# Side-chain preferences of an antibody Fv directed at a bacterial lyase-family enzyme

The site on this bacterial catechol 2,3-dioxygenase-like lactoylglutathione lyase family enzyme posed a mixed chemical problem. Leucine-rich surface lay beside exposed backbone and charged side chains, so a binder had to cover nonpolar atoms without leaving polar groups unpaired.

Target sequence: MAAIRYIVNDVGEAVSFYTTHLGFALEQQFGPAMAILTREDLTLWVAGPLASAYRAMPDGRQPAPGGWNRIVLEVRSDLAALVSALREKEVRFRNDIVEGPGGRQILCEDPSGNAIELFEAKQA

Starting antibody Fv: VH: QVQLVQSGAEVKKPGASVKVSCKASGYDFLFGFMHWVRQAPGQGLEWMGYIHPLWGVTKYAQNFQDRVTMTRDTSISTAYMELSRLRSDDTAVYYCARPKEDENDEDLDYWGQGTTVTVSS VL: DIVMSQSPSSLSASVGDRVTITCKSSQSYNPFYIIIIRVAWYQQKPGKSPKLLIYWNSNLYSGVPDRFSGSGSGTDFTLTISSLQPEDFATYYCQQFRSRVTFGQGTKLEIK

Modelled complex:
Amino acid sequence: MAAIRYIVNDVGEAVSFYTTHLGFALEQQFGPAMAILTREDLTLWVAGPLASAYRAMPDGRQPAPGGWNRIVLEVRSDLAALVSALREKEVRFRNDIVEGPGGRQILCEDPSGNAIELFEAKQA
Amino acid sequence: QVQLVQSGAEVKKPGASVKVSCKASGYDFLFGFMHWVRQAPGQGLEWMGYIHPLWGVTKYAQNFQDRVTMTRDTSISTAYMELSRLRSDDTAVYYCARPKEDENDEDLDYWGQGTTVTVSS
Amino acid sequence: DIVMSQSPSSLSASVGDRVTITCKSSQSYNPFYIIIIRVAWYQQKPGKSPKLLIYWNSNLYSGVPDRFSGSGSGTDFTLTISSLQPEDFATYYCQQFRSRVTFGQGTKLEIK
């Protein structure tokens, strides 16, 4: 089994965001240090400041949330309606809906600034 | 006020299916899981599964995995639980329930009134 | 899955008594992590839907009288009613959650 790890500023806040807004379920929480979230076949580890994954690299670089690598959640219908519902809950977005040959997509953020892509595939 | 109003009582024969509805009001139906729990006569509570109304993501208790389907219609804020291949031991009161909104818990603070399903030959 | 074992299965008590109901979880161990079990407690009267009393082991749900309290950690959890009232005669359930939800078998509290 493979998992994705996100660095977060606060584990409780991240768990609340992913479970409430994005349909993840809390599988296990390890105090304030980390939690394991699942959604269908996706496993997400959120790691906070007390986790070993947050420790600085030997060269001094600090792991941090953010960046452009992201989980992708497929939206089966009406991406615009889903985006509108999330905006009403004050979920932050990096852009507006982008149309491309494969479908439509947009980037939202978790509370720590990690990217999540919402993708609606083009119907044939 | 938060309300969960369920469909009326059903009488079914073994081998049939039943579909129970749960209409939500007084809160944002899209955000937060809807749970289904049943209780056979004289027995305890048995969790059946949940659905996330916005995403349609489900998880079922293992002993129901092959017979239960949970769906929703977001346009009318209604969740559904369908149980197929009914047996006499499926006779129970079926509840919908939602978790607390703000605490990322599966603590079920609002419950529907229950739907009695009777399975008899 | 975590199994929740509730005891006693039934209990007789008088108004004014202090009563204690216990739940014990089966542990699912990961040898590399500390596993935290969170427990909720429910009250159910005949013909009625369950009512939430306690969440996160010890937090009192809004509108629940302060004679109800929850405690415990690890695998052992308790619900205590400090001075039993006539309206407290009911069946009580503990519940844990991780991805899947599990209820205890229930404890029927009856008038002596």
């Amino acid at each position: 089994m493979a998992a994705i790890r996100y660095i977060v500023n606060d584990v409780g806040e991240a768990v609340s965001f992913y479970t409430t807004h994005l349909g993840f379920a809390l599988e296990q929480q390890f105090g304030p240090a980390m939690a394991i979230l699942t959604r269908e076949d996706l496993t997400l580890w959120v790691a906070g400041p007390l986790a070993s994954a947050y420790r600085a690299m030997p060269d001094g670089r600090q792991p941090a949330p953010g960046g452009w690598n992201r989980i992708v959640l497929e939206v089966r219908s009406d991406l615009a309606a889903l985006v509108s519902a999330l905006r009403e809950k004050e979920v932050r977005f990096r852009n507006d809906i982008v149309e491309g040959p494969g479908g439509r997509q947009i980037l939202c953020e978790d509370p720590s600034g990690n990217a999540i892509e919402l993708f609606e595939a083009k119907q044939a | 006020q938060v309300q969960l109003v369920q469909s009326g009582a059903e009488v079914k024969k073994p081998g049939a299916s039943v579909k129970v509805s749960c209409k939500a009001s007084g809160y944002d139906f899209l955000f937060g899981f809807m749970h289904w729990v049943r209780q056979a006569p004289g027995q305890g509570l048995e969790w059946m599964g949940y659905i996330h109304p916005l995403w349609g993501v489900t998880k079922y208790a293992q002993n129901f995995q092959d017979r239960v389907t949970m769906t929703r219609d977001t346009s009318i804020s209604t969740a559904y639980m369908e149980l197929s291949r009914l047996r006499s031991d499926d006779t129970a009161v079926y509840y919908c329930a939602r978790p607390k909104e703000d605490e990322n818990d599966e603590d079920l603070d609002y419950w529907g009134q229950g739907t009695t399903v009777t399975v008899s030959s | 899955d975590i199994v929740m074992s509730q005891s006693p299965s039934s209990l007789s008590a008088s108004v004014g008594d202090r009563v204690t109901i216990t739940c014990k979880s089966s542990q699912s161990y990961n040898p590399f992590y500390i596993i935290i079990i969170r427990v909720a407690w429910y009250q159910q009267k005949p013909g009625k839907s369950p009512k939430l009393l306690i969440y996160w082991n010890s937090n009192l749900y809004s509108g629940v009288p302060d004679r109800f309290s929850g405690s415990g950690s690890g695998t052992d959890f308790t619900l205590t009613i400090s001075s039993l009232q006539p309206e407290d005669f009911a069946t009580y359930y503990c519940q844990q959650f991780r991805s899947r939800v599990t209820f205890g078998q229930g404890t029927k509290l009856e008038i002596k």

All structures and binding outcomes described here were computed, and none was measured in an assay. Residues are numbered sequentially along each chain, not by an antibody scheme. Each mutant was compared with the baseline, the best design up to that point.

## 1. Heavy-chain Val57Ser

Serine replaced heavy-chain Val57, which rested against target Arg39 and Glu40 from CDR-H2. The mutation was predicted to destabilize the complex. No reliable pose emerged, but the smaller, polar serine may have covered less of the aliphatic stems of those target residues.

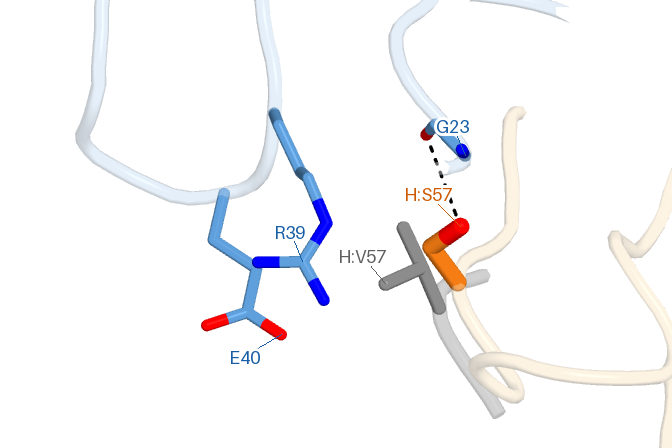
Heavy-chain Val57Ser, with the old side chain in gray, the new one in orange, and target Gly23, Arg39 and Glu40 in blue. Throughout, dashed lines are the polar contacts of just the one model drawn; the text goes by what most predictions agree on, which may be fewer bonds.

## 2. Heavy-chain Val57Arg

The same valine, beside target Arg39 and Glu40, became arginine. Predicted affinity was lower, and the new contacts were uncertain. Any attraction to Glu40 may have been offset by repulsion from Arg39 and the loss of compact packing.

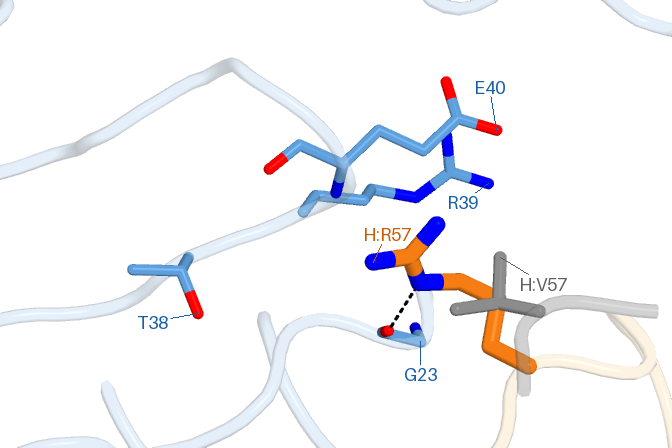
Heavy-chain Val57Arg with target Gly23, Thr38, Arg39 and Glu40.

## 3. Heavy-chain His52Tyr and light-chain Tyr33Leu

Heavy-chain His52 in CDR-H2 hydrogen-bonded to the backbone of target Thr20 and lay against Gly23, while light-chain Tyr33 in CDR-L1 contacted target Phe30. The double mutant came out behind in the prediction and had no dependable pose. Loss of either the hydrogen bond or the aromatic contact could have been responsible.

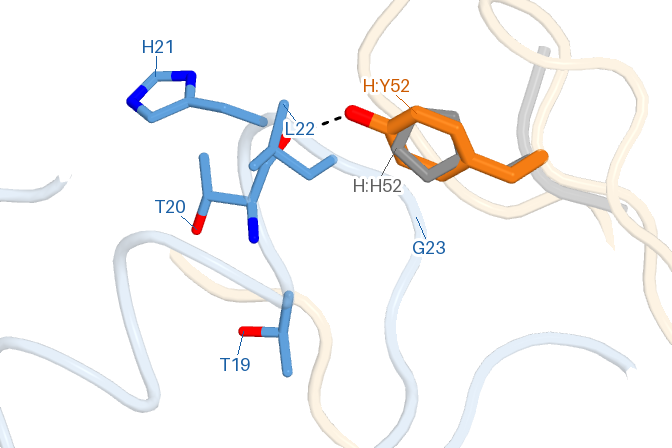
Heavy-chain His52Tyr with the target segment from Thr19 to Gly23.

## 4. Heavy-chain Val57Lys

Lysine took the place of the valine contacting target Arg39 and Glu40. This was computed to be unfavorable. The geometry remained unresolved, but the serine, arginine and lysine results together suggested a preference for a compact nonpolar side chain, despite the charged neighbors.

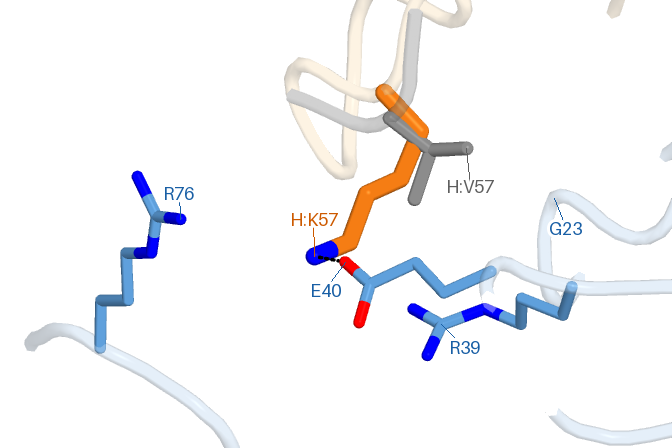
Heavy-chain Val57Lys with target Gly23, Arg39, Glu40 and Arg76.

## 5. Heavy-chain Leu54Val and Glu101Thr

Heavy-chain Leu54 in CDR-H2 grazed target His21, Leu82 and Leu86, whereas heavy-chain Glu101 in CDR-H3 had no persistent target contact. Together the mutations were predicted to be harmful, and the Fv could not be placed with confidence. Valine may have been too short to reach the target leucines, although an indirect effect of Glu101Thr could not be excluded.

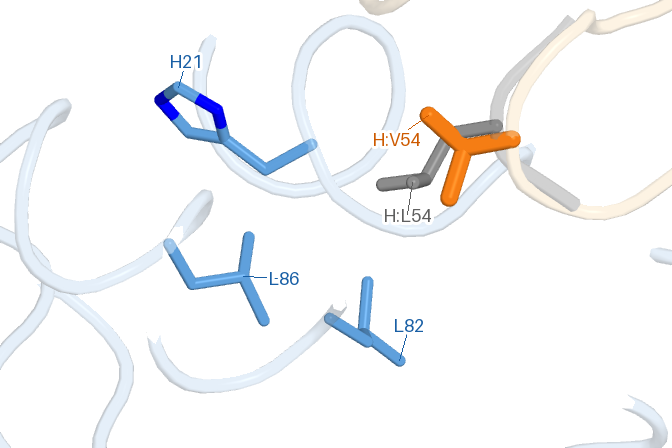
Heavy-chain Leu54Val with target His21, Leu82 and Leu86.

## 6. Heavy-chain Trp55Tyr

Heavy-chain Trp55 in CDR-H2 hydrogen-bonded to the backbone of target His21 and nestled among Leu22, Arg39, Leu73, Val75, Leu82 and Leu118. Tyrosine lowered the predicted affinity. Its placement was uncertain, but a single ring probably could not reproduce both the breadth of the indole and the position of its NH donor.

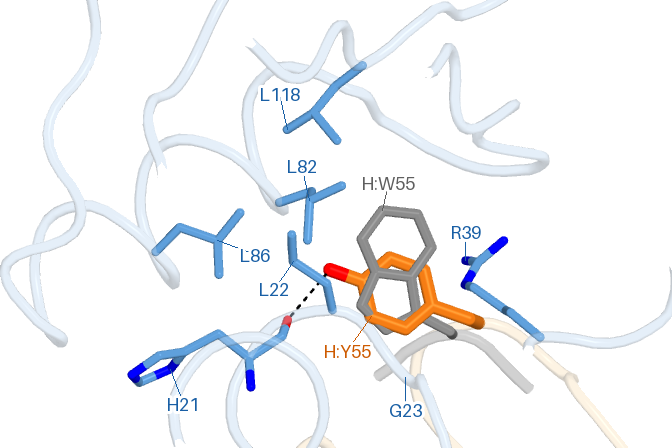
Heavy-chain Trp55Tyr with target residues including His21, Leu22, Arg39, Leu82 and Leu118.

## 7. Heavy-chain Phe31Tyr

This mutation added a hydroxyl to heavy-chain Phe31 in CDR-H1, whose ring contacted the helical target residues Thr20, His21, Ala85, Leu86 and Lys89. The addition was predicted to destabilize the complex. No trustworthy structure resulted, though the hydroxyl may have been crowded or buried without a partner.

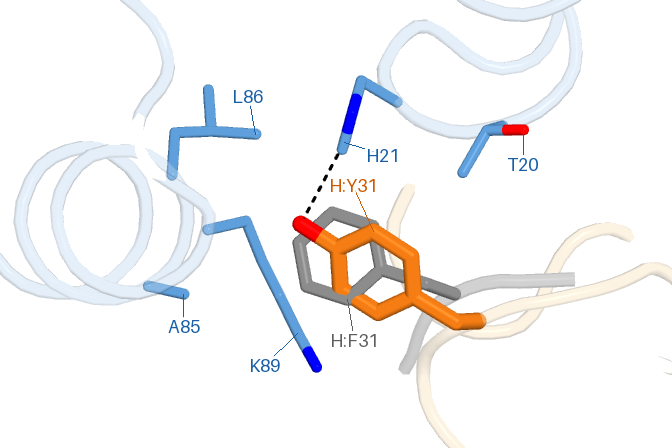
Heavy-chain Phe31Tyr with target Thr20, His21, Ala85, Leu86 and Lys89.

## 8. Heavy-chain Leu54Phe

Phenylalanine replaced the leucine that lightly touched target His21, Leu82 and Leu86. The prediction put this mutant behind the baseline and left its binding mode unclear. A rigid, flat ring may have suited the space less well than a branched aliphatic chain.

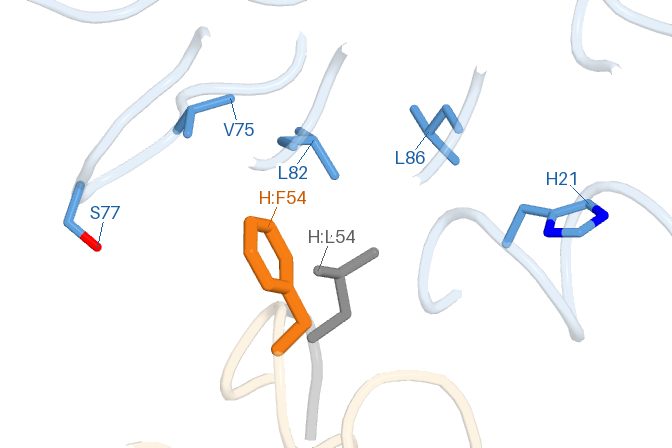
Heavy-chain Leu54Phe with target His21, Val75, Ser77, Leu82 and Leu86.

## 9. Heavy-chain Phe31Gln and light-chain Arg98Met

Heavy-chain Phe31 lay against the target helices, and light-chain Arg98 in CDR-L3 hydrogen-bonded to target Gln28 and the backbone of Glu27. Replacing both was computed to be unfavorable. The mutant, which lacked a reliable pose, had given up both an aromatic ring and a hydrogen-bond donor, and their effects could not be separated.

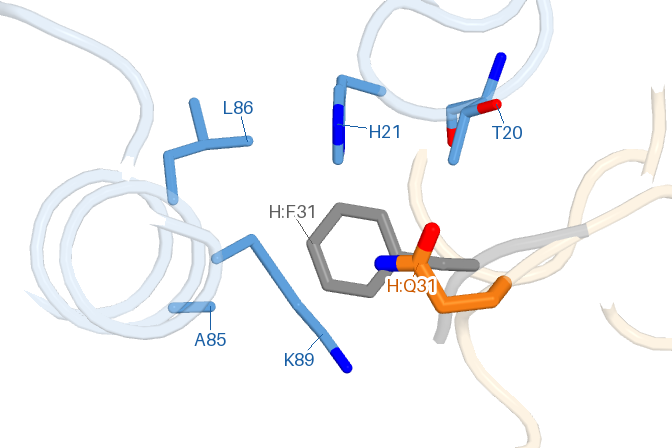
Heavy-chain Phe31Gln with target Thr20, His21, Ala85, Leu86 and Lys89.

## 10. Heavy-chain Phe31Tyr and light-chain Ile35Leu

Tyrosine again replaced the helix-facing heavy-chain Phe31, now with a mutation of light-chain Ile35, a CDR-L1 residue that brushed target Gln28. Predicted affinity was lower, so the starting design remained the baseline. Contacts could not be assigned, but the leucine evidently did not compensate for the tyrosine.

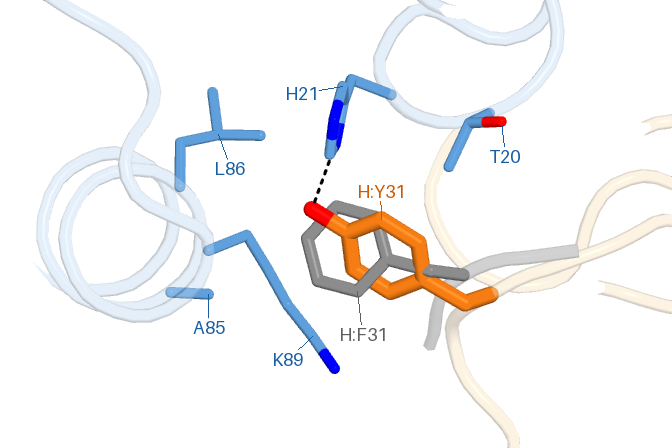
Heavy-chain Phe31Tyr beside target Thr20, His21, Ala85, Leu86 and Lys89.

## 11. Heavy-chain Phe33His

Histidine replaced heavy-chain Phe33, a CDR-H1 residue pressed against the target loop at Gly23 and Phe24. The mutant came out far ahead in the prediction and became the baseline.

The histidine only skimmed target Thr19, Gly23 and Phe24, while heavy-chain Leu54 now packed against target Leu86. A smaller, more polar ring may have better suited the backbone around the glycine and let neighboring side chains settle closer.

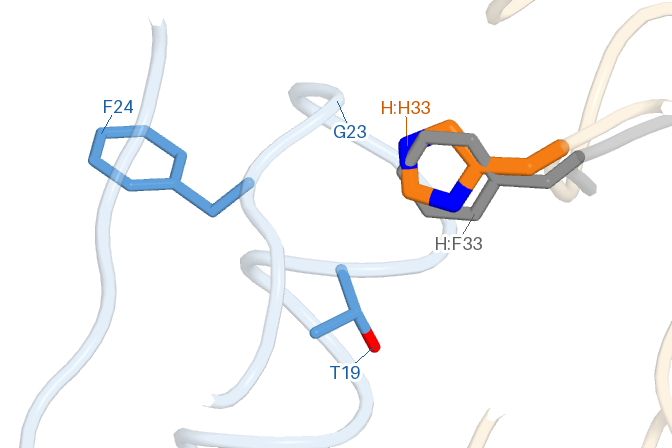
Heavy-chain Phe33His with target Thr19, Gly23 and Phe24.

## 12. Heavy-chain Leu54Phe

This mutation was repeated on the new baseline, where heavy-chain Leu54 sat against target Leu82 and Leu86. It was predicted to destabilize the complex greatly. The ring retained only Leu82. Elsewhere, heavy-chain Val57 reached target Gly23 and heavy-chain Lys59 formed a salt bridge with target Glu27, but heavy-chain Asn104 lost target Val15. These scattered changes suggested that a poorly fitting ring had shifted the interface.

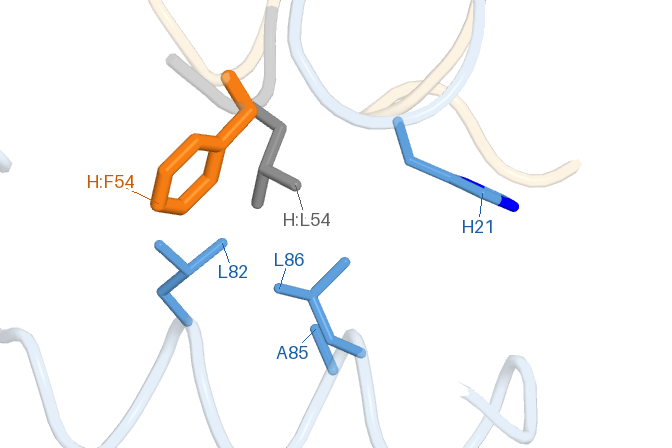
Heavy-chain Leu54Phe with target His21, Leu82, Ala85 and Leu86.

## 13. Heavy-chain Leu54Ser and light-chain Arg98Tyr

In the baseline, heavy-chain Leu54 contacted target Leu82 and Leu86, and light-chain Arg98 lay along target Glu27 in a salt bridge. The combined mutations were computed to be strongly unfavorable.

The serine scarcely reached target Leu82, and the tyrosine leaned on target Gln28 without the salt bridge. Contacts elsewhere shifted as in mutant 12. This resemblance pointed to lost leucine packing, although neither mutation was tested alone.

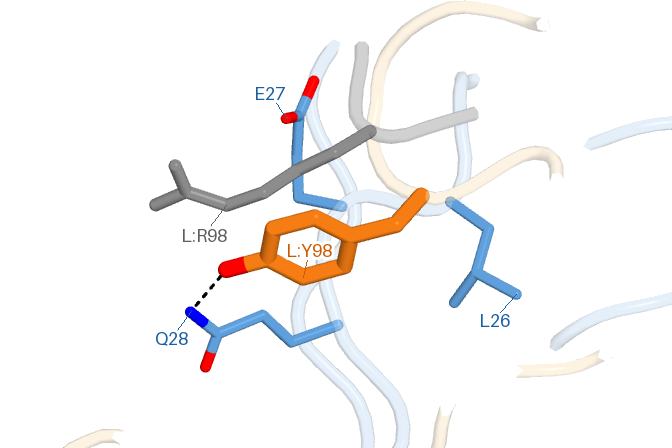
Light-chain Arg98Tyr with target Leu26, Glu27 and Gln28.

## 14. Heavy-chain Glu103Gly

Glycine replaced heavy-chain Glu103, a CDR-H3 residue with no lasting target contact. The mutation was predicted to be helpful and was carried forward.

The glycine made glancing contact with target Ser16, Thr19 and Thr20. Heavy-chain His33 and Asp105 gained packing against target Gly23 and Thr19, respectively, while heavy-chain Phe31 lost target Thr20. Removing a charge and freeing the backbone may have let the loop approach the target helix.

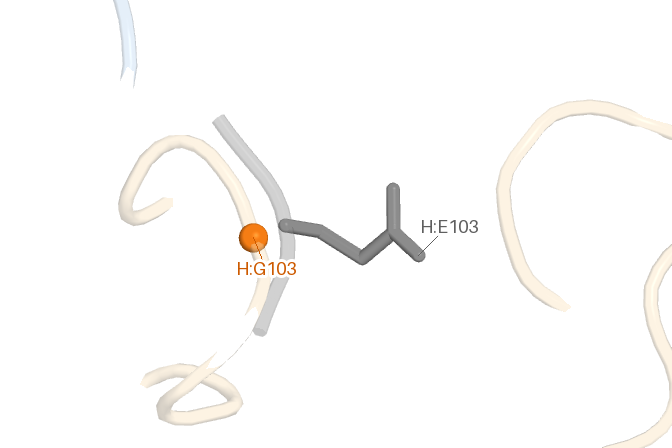
Heavy-chain Glu103Gly, with no target residue near enough to be drawn.

## 15. Heavy-chain Phe31Val

Valine replaced heavy-chain Phe31, which now contacted target His21, Ala85, Leu86 and Lys89. Predicted affinity was much lower. The valine packed only against target Thr20 and Lys89, and heavy-chain Asp105 lost target Thr19. Taken with the tyrosine and glutamine mutants, this suggested that spanning both helices required a large, wholly nonpolar side chain.

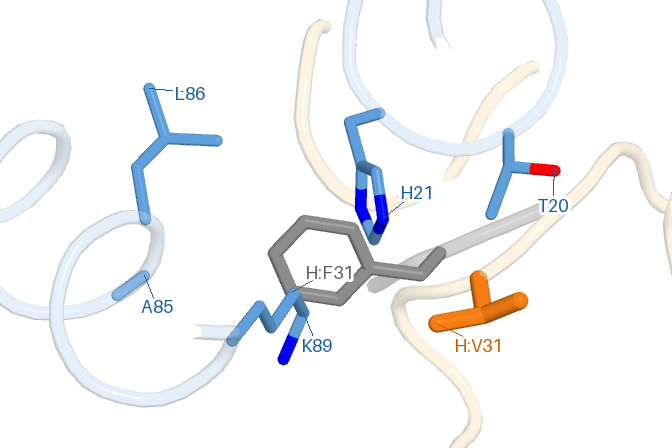
Heavy-chain Phe31Val with target Thr20, His21, Ala85, Leu86 and Lys89.

## 16. Heavy-chain Leu30Arg and Asp105Pro

Heavy-chain Leu30 in CDR-H1 made marginal contact with target Ala85, and heavy-chain Asp105 in CDR-H3 rested on target Thr19. The pair of mutations was predicted to stabilize the complex, and both entered the baseline.

The arginine lay against target Ala85 and formed a salt bridge with Glu88, while the proline grazed target Thr19 and Leu26. Heavy-chain Phe31 regained target Thr20, light-chain Phe32 met target Met1, and the backbone of light-chain Ile34 hydrogen-bonded to target Gln28. Light-chain Ser99 lost its hydrogen bonds to target Leu26 and Glu27. The gain could have come from the new ion pair, from stiffening of the loop by proline, or from both.

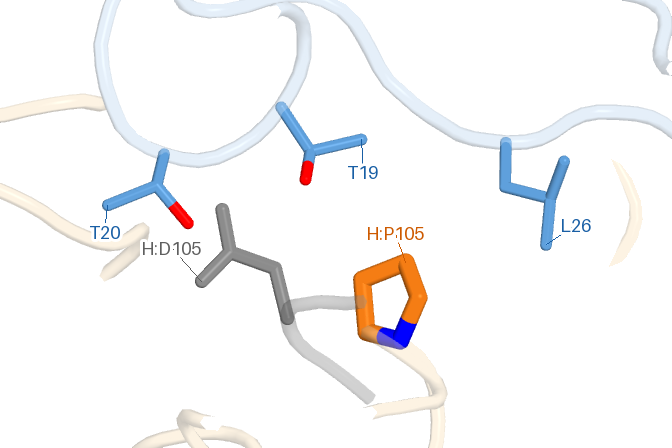
Heavy-chain Asp105Pro with target Thr19, Thr20 and Leu26.

## 17. Light-chain Arg98Thr

Light-chain Arg98 packed and formed a salt bridge with target Glu27, and hydrogen-bonded to Gln28. Threonine was predicted to be harmless but offered no clear gain, and the baseline kept arginine.

The threonine touched target Leu26, Glu27 and Gln28 only lightly, and light-chain Ile34 and Ile36 lost a hydrogen bond and packing, respectively, with target Gln28. Hydrogen bonds gained between the backbones of heavy-chain Gly32 and target Thr20, and between light-chain Ser99 and target Glu27, may have compensated.

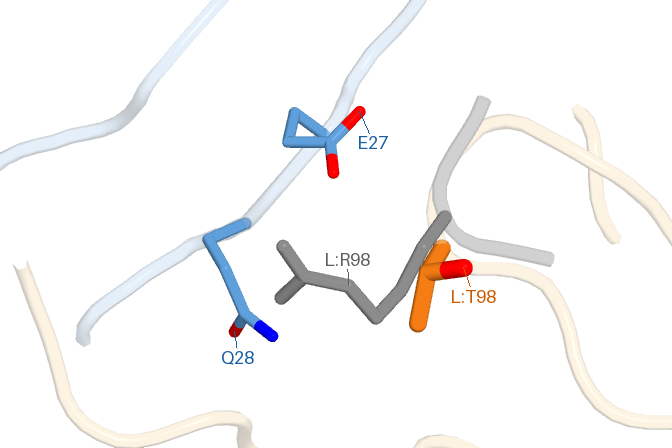
Light-chain Arg98Thr with target Glu27 and Gln28.

## Final design and site preferences

Mutant 16 was the best design overall and came out far ahead of the start in the prediction, with a confidently modelled interface. It carried heavy-chain Leu30Arg, Phe33His, Glu103Gly and Asp105Pro, with the light chain unchanged.

Final antibody Fv: VH: QVQLVQSGAEVKKPGASVKVSCKASGYDFRFGHMHWVRQAPGQGLEWMGYIHPLWGVTKYAQNFQDRVTMTRDTSISTAYMELSRLRSDDTAVYYCARPKEDGNPEDLDYWGQGTTVTVSS VL: DIVMSQSPSSLSASVGDRVTITCKSSQSYNPFYIIIIRVAWYQQKPGKSPKLLIYWNSNLYSGVPDRFSGSGSGTDFTLTISSLQPEDFATYYCQQFRSRVTFGQGTKLEIK

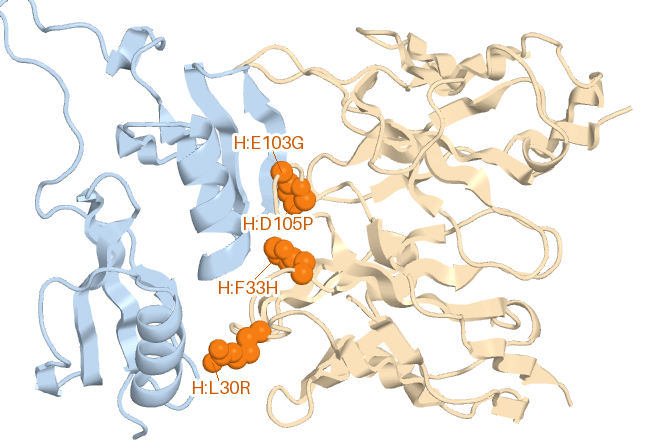
The final complex, with the target in pale blue, the binder in pale orange and the side chains that differ from the start as orange spheres.

The predictions favored a closely fitted nonpolar core on the heavy chain. Heavy-chain Phe31 spanned the target helices, heavy-chain Leu54 met target Leu82 and Leu86, and heavy-chain Trp55 combined broad packing with a backbone hydrogen bond. Compact heavy-chain Val57 was preferred beside target Arg39 and Glu40.

Around this core, the predictions favored histidine over phenylalanine at heavy-chain position 33, glycine over glutamate at 103, and the combination of arginine at 30 with proline at 105. The final model also paired heavy-chain Asp28 with target Lys89 and heavy-chain His52 with the backbone of target Thr20, though neither was tested alone. The light chain covered the target strand from Ala25 to Phe30, where the salt bridge from light-chain Arg98 appeared replaceable.

The predictions argued against altering the size or polarity of the heavy-chain core. The clearest choices to avoid were tyrosine or valine at position 31, phenylalanine at 54, tyrosine at 55, and serine or a long cationic side chain at 57.